# Fitting a nanobody to a histidine phosphatase

A tryptophan on a helix stood out in a binding site made mostly of loops, with acidic side chains scattered among aromatic ones. The site belonged to a histidine phosphatase family protein from Actinomycetota, and the binder was a nanobody.

Target sequence: MQLLLIRHGQSANNQVEAETGHGRDRVPDPHLTDLGRRQAQRLADHVAAGALPRPEVLFTSLMHRAVETAAPLAHALDLPLRGHTLLHEVNGVYTGAYTGLSTRGTPVPGSPAAVLHGITDRLQWPADADADGWYRRPFELPGDAWARALAVAAEFRDRFGDSGTTVGMVTHAWFSQYLLRALADWPPADDGDLPTWLELGNTGNVLVELDGVPGQARVLWLNRLDHLRPDELSS

Starting nanobody: EVQLVESGGGLVQPGGSLRLSCAASGGTIRFRDIGWFRQAPGKEREFVAAIKTSRGTTAYADSVKGRFTISADNSKNTAYLQMNSLKPEDTAVYYCAKRRSDVWQDWGQGTLVTVSS

Folding the sequences together gives this model.
């Protein structure tokens, strides 16, 4: 199989952090900015023009910013957009945490199916998610994110690993660190620490070639951004 | 395993200065947020300052703005807190911390700062 892994476009939280140097005023499940929407459309156009491997199957994180990023791609490819409960960012959907008064956020439910279907009618709701909110787990720590990445890597190898299928996946910067490591049999340091960082800009993409054999992965590129103009770059 | 070790605390008169150091081992401070927090006796731990070591971007609590400066030296794997114009209300145990995601997960043991005449 080939995996085209895509980070979501610029979100409102990404913009606030870039402008202020901190995340004090973050929201739990931000939307894309206008820049983020342009980035998503440019990515979709780039794939449709044959400049990137064409996904035959398309998955997305159920976070707003991921669904909003994937929607133009799903339309350009005329594909169902498959929601997946385990492709979300590290920590999950939560309030609090950055104020320095708590070392953990308070988990909140993800958006209801009706809200996310309002972004695109191509969204297929996963069978394992409540229609009233897809995130029902505790606040996630990096060690738990590693376990989730191992589960996702194993799932995609089992489903697609011995096929010629091109799979598209819209996910997040921190989760991609763990997922790419899980695919490559490259565990993080103790407690999920990441001494090496794999840079991935908004709508940046990674191509991984893999088979059904655990730990066999070939990274063909990292952080490809040639669908964007220099003034459209963000992270 | 990441270890953070604070140093440079002590007794200082009001209006004085101290420089705190946070030396990291078993992990890097590069491409991460490093922060300083403090806990006065009988109070909850509060945010003091943070730096993104990749960009040099800083944030400060309102109570320390203009008096405290956070910096980092990536080559020494060390963050610093320069504390000027110290006041008795700055008396606390000062902790450095490292973010691994959106939360502060690696903490030092703390260094005591006492501001008194």
């Amino acid at each position: 199989m080939q995996l085209l892994l895509i980070r979501h476009g610029q979100s409102a939280n990404n913009q606030v952090e870039a402008e202020t140097g901190h995340g004090r005023d973050r929201v739990p499940d931000p939307h894309l900015t206008d820049l983020g929407r342009r980035q998503a459309q440019r990515l979709a156009d780039h794939v449709a023009a044959g400049a990137l491997p064409r996904p035959e199957v398309l998955f997305t994180s159920l976070m707003h910013r991921a669904v909003e990023t994937a929607a133009p791609l799903a339309h350009a490819l005329d594909l169902p957009l498959r929601g997946h409960t385990l492709l979300h960012e590290v920590n999950g959907v939560y309030t609090g945490a950055y104020t320095g008064l708590s070392t953990r956020g308070t988990p909140v439910p993800g958006s209801p199916a009706a809200v996310l279907h309002g972004i695109t009618d191509r969204l297929q709701w996963p069978a394992d998610a409540d229609a009233d909110g897809w995130y029902r787990r505790p606040f996630e720590l990096p060690g738990d994110a590693w376990a989730r990445a191992l589960a996702v890597a194993a799932e995609f190898r089992d489903r697609f690993g011995d096929s010629g299928t091109t799979v598209g996946m819209v996910t997040h910067a921190w989760f991609s660190q763990y997922l790419l490591r899980a695919l490559a049999d490259w565990p993080p340091a103790d407690d999920g620490d990441l001494p090496t960082w794999l840079e991935l800009g908004n709508t940046g993409n990674v191509l991984v070639e893999l088979d059904g054999v655990p730990g066999q992965a070939r990274v063909l590129w990292l952080n490809r951004l040639d669908h964007l103009r220099p003034d459209e770059l963000s992270s | 395993e990441v270890q953070l070790v604070e140093s440079g605390g002590g007794l200082v008169q009001p209006g004085g200065s101290l420089r705190l150091s946070c030396a990291a081992s078993g992990g890097t401070i590069r491409f991460r947020d490093i922060g300083w927090f403090r806990q006065a006796p009988g109070k909850e731990r509060e945010f003091v300052a943070a730096i993104k070591t990749s960009r040099g971007t800083t944030a400060y609590a309102d109570s320390v703005k203009g008096r405290f400066t956070i910096s980092a030296d990536n080559s020494k794997n060390t963050a610093y807190l320069q504390m000027n114009s110290l006041k008795p209300e700055d008396t606390a145990v000062y902790y450095c911390a490292k973010r691994r995601s959106d939360v502060w997960q690696d903490w030092g043991q703390g260094t005591l700062v006492t501001v008194s005449s």

Each trial made one or two substitutions in the parent, the best design up to that point, mostly within its binding loops, CDR1, CDR2 and CDR3. Every structure and outcome here was computed, and none was measured in an assay. Residues are numbered sequentially along each chain, without an antibody numbering scheme.

## Charged side chains in CDR1

Trial 1 combined Arg32Tyr in CDR1 with Arg55Asp in CDR2, and scored below the parent. Arg32 had hydrogen-bonded to the backbone of target Leu194, and Arg55 to target Ser235. The variant could not be placed reliably on the target, so its contacts were unknown, and neither substitution could be blamed alone.

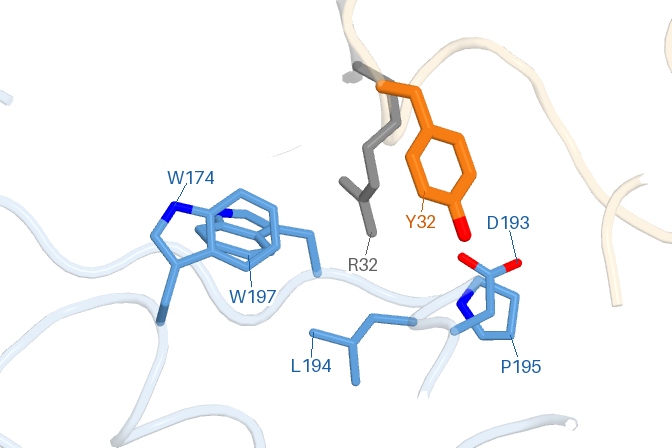
Arg32Tyr near target Trp174 and Leu194, with the variant laid onto the parent's pose, the old side chain in gray, the new one in orange and target residues in blue. Dashes in these pictures mark polar contacts in a single prediction; the text goes by what most predictions agree on, which may be fewer bonds.

Trial 2, Asp33Glu, left predicted affinity about level. Either acid sat close to target Glu17, so lengthening the side chain preserved a pairing of like charges. A salt bridge appeared between binder Asp102 and target Arg26, but the substitution was not kept.

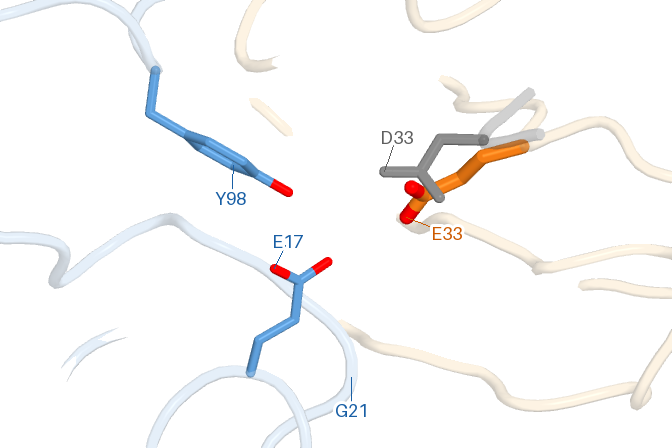
Asp33Glu with target Glu17, Gly21 and Tyr98.

In trial 3, Arg32Gln raised predicted affinity and was carried forward. Glutamine kept the hydrogen bond to the backbone of target Leu194, which evidently needed no positive charge. Elsewhere, binder Arg45, Ser101 and Val103 settled against target Leu101, Val90 and Ala97 respectively, while binder Lys52 lost its salt bridge to target Glu17. The gain may have come from this broader adjustment.

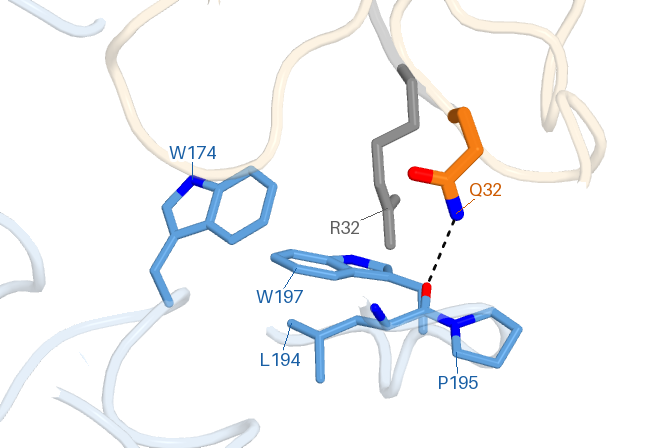
Arg32Gln beside target Trp174, Leu194, Pro195 and Trp197.

## CDR3 and CDR1 along the target's helices and loops

Trial 4 made Arg99Gln in CDR3, and predicted affinity fell. In the parent, Arg99 formed a salt bridge with target Glu17, whereas the neutral glutamine found no lasting partner. Binder Lys52 regained its bridge to that glutamate, but the binder lost packing against target Tyr94, Ala97 and Tyr98. The arginine probably helped hold CDR3 in place.

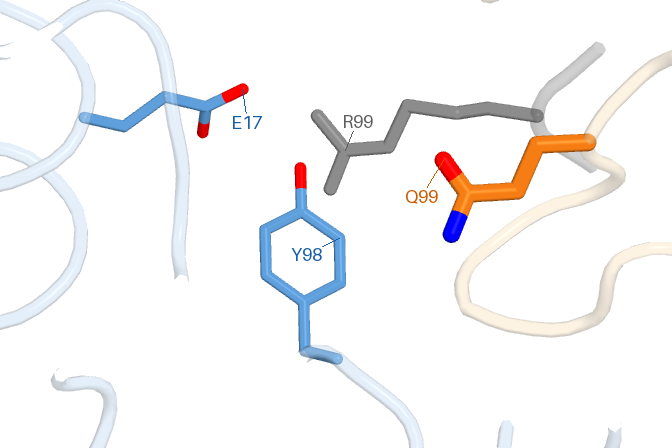
Arg99Gln with target Glu17 and Tyr98.

Trial 5 paired Thr28Val in CDR1 with Gln105Asn in CDR3, a combination expected to hurt. Valine rested on target Pro195 just as threonine had. The shorter asparagine gave up glutamine's contact with target Pro142 and only grazed target Thr103. Lost reach was a plausible cause, though the substitutions were not tested separately.

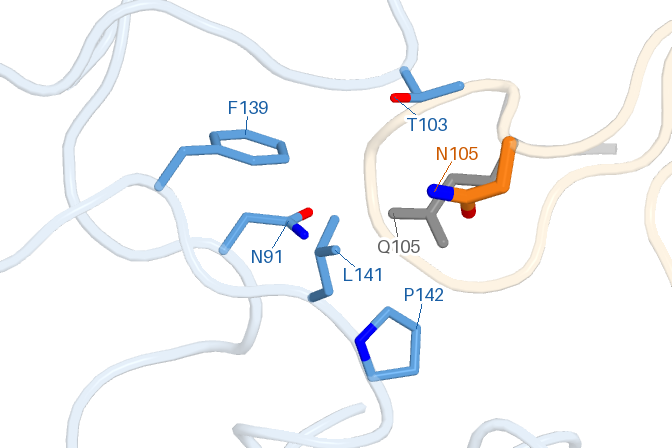
Gln105Asn among target Thr103, Phe139 and Pro142.

Arg100Tyr, in trial 6, scored above the parent and was kept. This CDR3 arginine had lain against target Pro142 and hydrogen-bonded to the backbone of target Asp191. Tyrosine retained the proline contact, extended its packing to target Val90, Asn91, Trp174 and Tyr178, and hydrogen-bonded to the last of these. A broad ring with a polar tip likely suited this largely hydrophobic patch better than a flexible, charged chain. Binder Asp102 also gained a salt bridge with target Arg26.

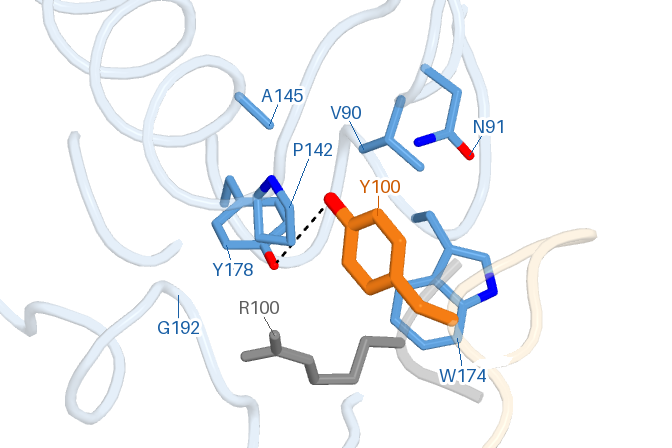
Arg100Tyr with target Val90, Asn91, Pro142, Trp174 and Tyr178.

Trial 7 introduced Phe31Trp and Gln32Tyr in CDR1; predicted affinity rose, and both joined the parent. Phe31 had made no consistent contact, but tryptophan leaned on target Trp197 and hydrogen-bonded to the backbone of target Pro195. Its ring has an NH donor that phenylalanine lacks.

Binder Gln32 had by then only brushed target Leu194. Tyrosine packed against that leucine and target Trp174, with hydrogen bonds to target Asp193 and the leucine's backbone. Each new ring combined packing with polar bonding, although this trial could not divide the credit between them.

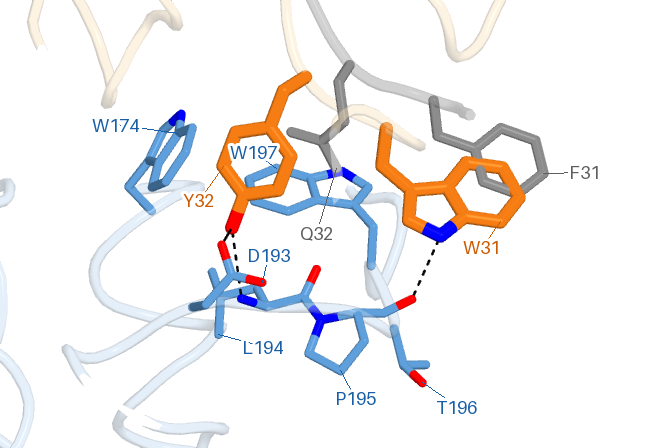
Phe31Trp and Gln32Tyr beside target Trp174 and the stretch from Asp193 to Trp197.

With Asp102Pro in trial 8, predicted affinity dropped steeply. The CDR3 aspartate had nestled against target Arg26 in a salt bridge, while proline merely skimmed target Arg26, Asn91 and Tyr94. Binder Tyr100 also came away from target Val90 and Asn91. Both the missing charge and proline's restricted backbone may have contributed.

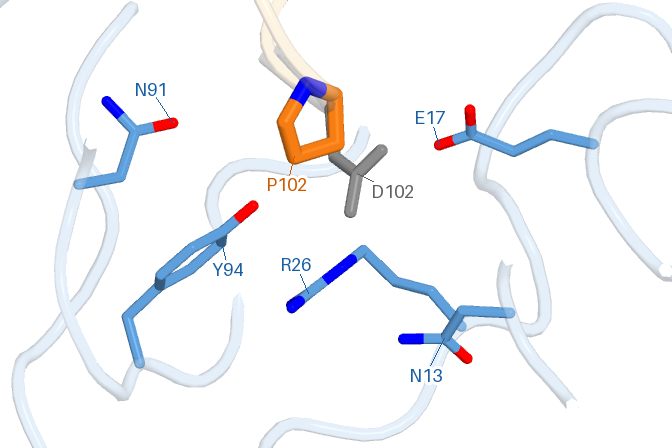
Asp102Pro with target Arg26, Asn91 and Tyr94.

Trial 9, Tyr32Thr, scored below the parent. The small threonine kept none of tyrosine's contacts with target Trp174, Asp193 and Leu194, presumably because it could not reach them. This isolated a contribution from Tyr32. It also suggested that the setback in trial 1, which included the same tyrosine, reflected Arg55Asp or the different surrounding sequence.

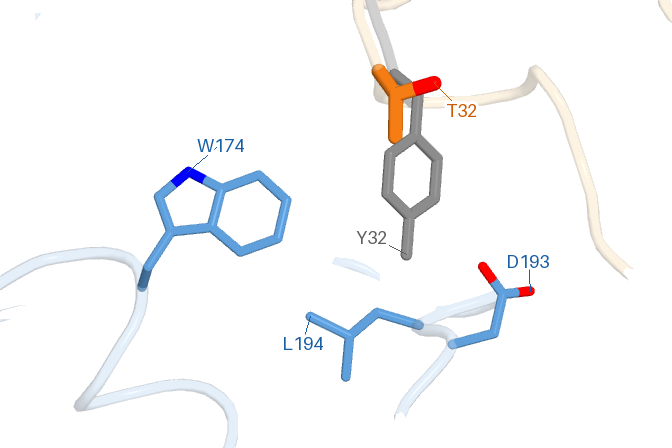
Tyr32Thr near target Trp174, Asp193 and Leu194.

## CDR2 beside target Gly21

Trial 10 tried Ala59Glu, which was expected to hurt. Alanine had touched target Gly21, and glutamate reached target Thr20 as well, so the local contacts did not explain the decline. Binder Asp102 now lay near target Glu17, however, and repulsion between those acids may have played a part.

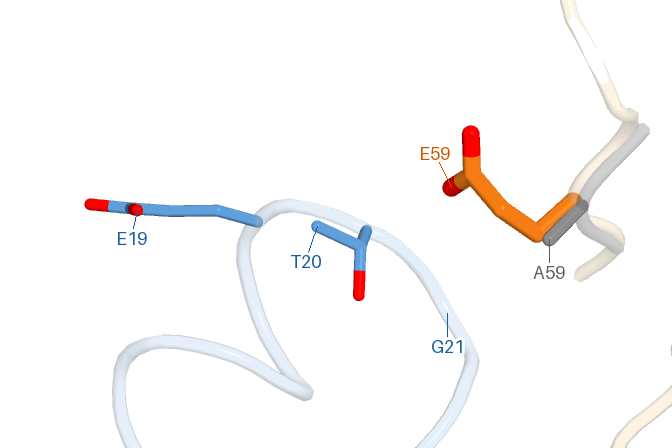
Ala59Glu alongside target Glu19, Thr20 and Gly21.

## The middle of CDR3

In trial 11, Tyr100Asp scored far below the parent. Tyrosine had covered target Val90, Asn91, Pro142, Trp174 and Tyr178, whereas the variant had no dependable binding arrangement. Aspartate was probably too small for this patch and costly to strip of water. With trial 6, this put the aromatic ring ahead of both a positive and a negative side chain.

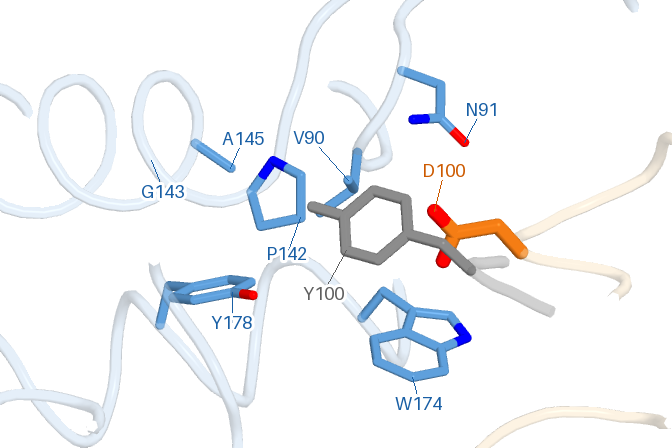
Tyr100Asp with target Val90, Pro142, Trp174 and Tyr178.

Ser101Ile, in trial 12, brought a large fall in predicted affinity. Isoleucine kept serine's contact with target Trp174 and added target Val90, but the neighboring binder Tyr100 lost its packing against both, and against target Asn91. The branched side chain seemed to have gained its contact by crowding out a more valuable neighbor.

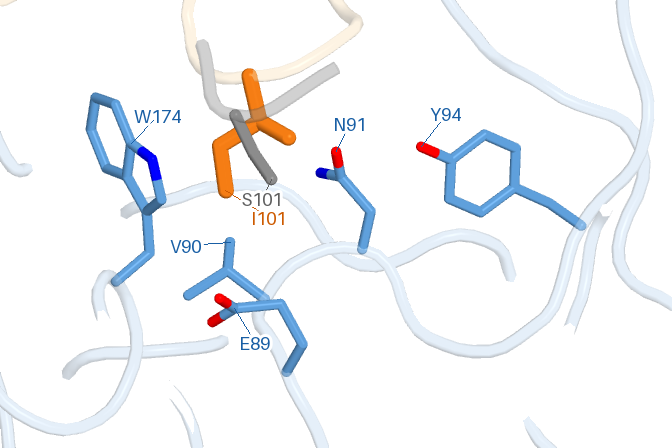
Ser101Ile among target Val90, Asn91 and Trp174.

Trial 13 combined Ser101Pro with Val103Asn and lowered predicted affinity. Proline touched target Val90 and Asn91 in addition to Trp174, while binder Tyr100 lost contact with target Tyr178. Binder Val103 had fitted against target Tyr94, Ala97 and Phe139, of which the polar asparagine retained only the phenylalanine. A disturbed loop, poorer hydrophobic packing or both could have been responsible.

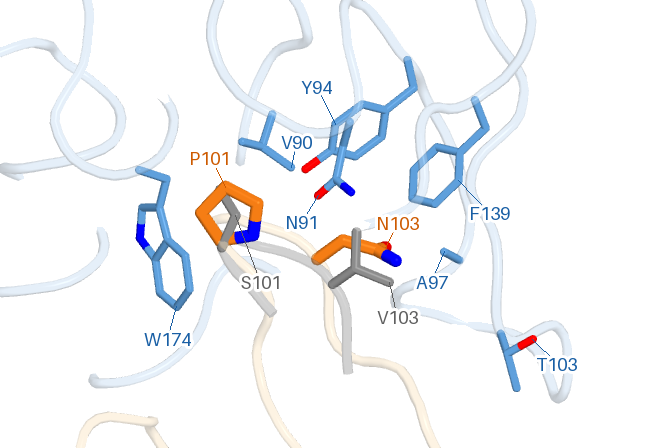
Ser101Pro and Val103Asn with target Val90, Tyr94, Ala97, Phe139 and Trp174.

Trial 14, Trp104Val, was expected to hurt badly. Tryptophan had made only glancing contact with target Ala97 and Tyr98, and valine did likewise with target Ser102 and Thr103, so direct contacts did not account for so large a loss. Binder Thr28 and Tyr32 lost packing against target Pro195 and Leu194 respectively, hinting that the bulky ring supported the arrangement of the binding loops.

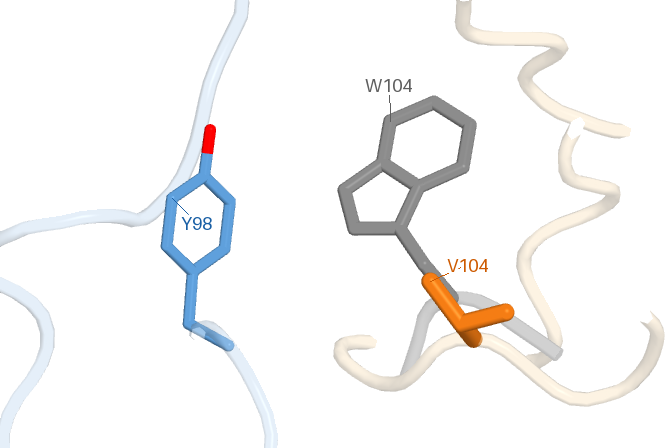
Trp104Val near target Tyr98.

## The whole interface

The best design came from trial 7 and carried Phe31Trp, Arg32Tyr (by way of glutamine) and Arg100Tyr. It scored far above the starting nanobody, and its interface was predicted with moderate confidence.

Final nanobody: EVQLVESGGGLVQPGGSLRLSCAASGGTIRWYDIGWFRQAPGKEREFVAAIKTSRGTTAYADSVKGRFTISADNSKNTAYLQMNSLKPEDTAVYYCAKRYSDVWQDWGQGTLVTVSS

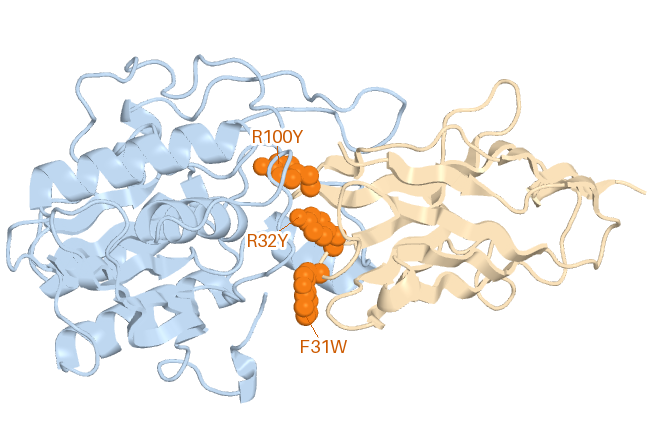
The final complex, with the target in pale blue, the binder in pale orange and side chains that differ from the start as orange spheres.

The predictions favored aromatic side chains with hydrogen-bonding groups: tyrosine at binder position 100 against the target's Trp174 and Tyr178 patch, and tyrosine at 32, accompanied by tryptophan at 31, along the target loop from Asp193 to Trp197. Opposite charges surrounded this core. Binder Asp102 paired with target Arg26, and binder Arg99 with target Glu17, and replacing either binder residue lowered predicted affinity. Binder Lys52, Arg55 and Lys98 also met target acids, though none was tested alone.

Elsewhere on the binder, the predictions favored keeping a small serine at 101, alanine at 59, a bulky tryptophan at 104 and, less certainly, a hydrophobic valine at 103. They argued against charge at 100, a short side chain at 32, an added acid at 59, proline at 102, and extra bulk at 101 that could push Tyr100 off its patch.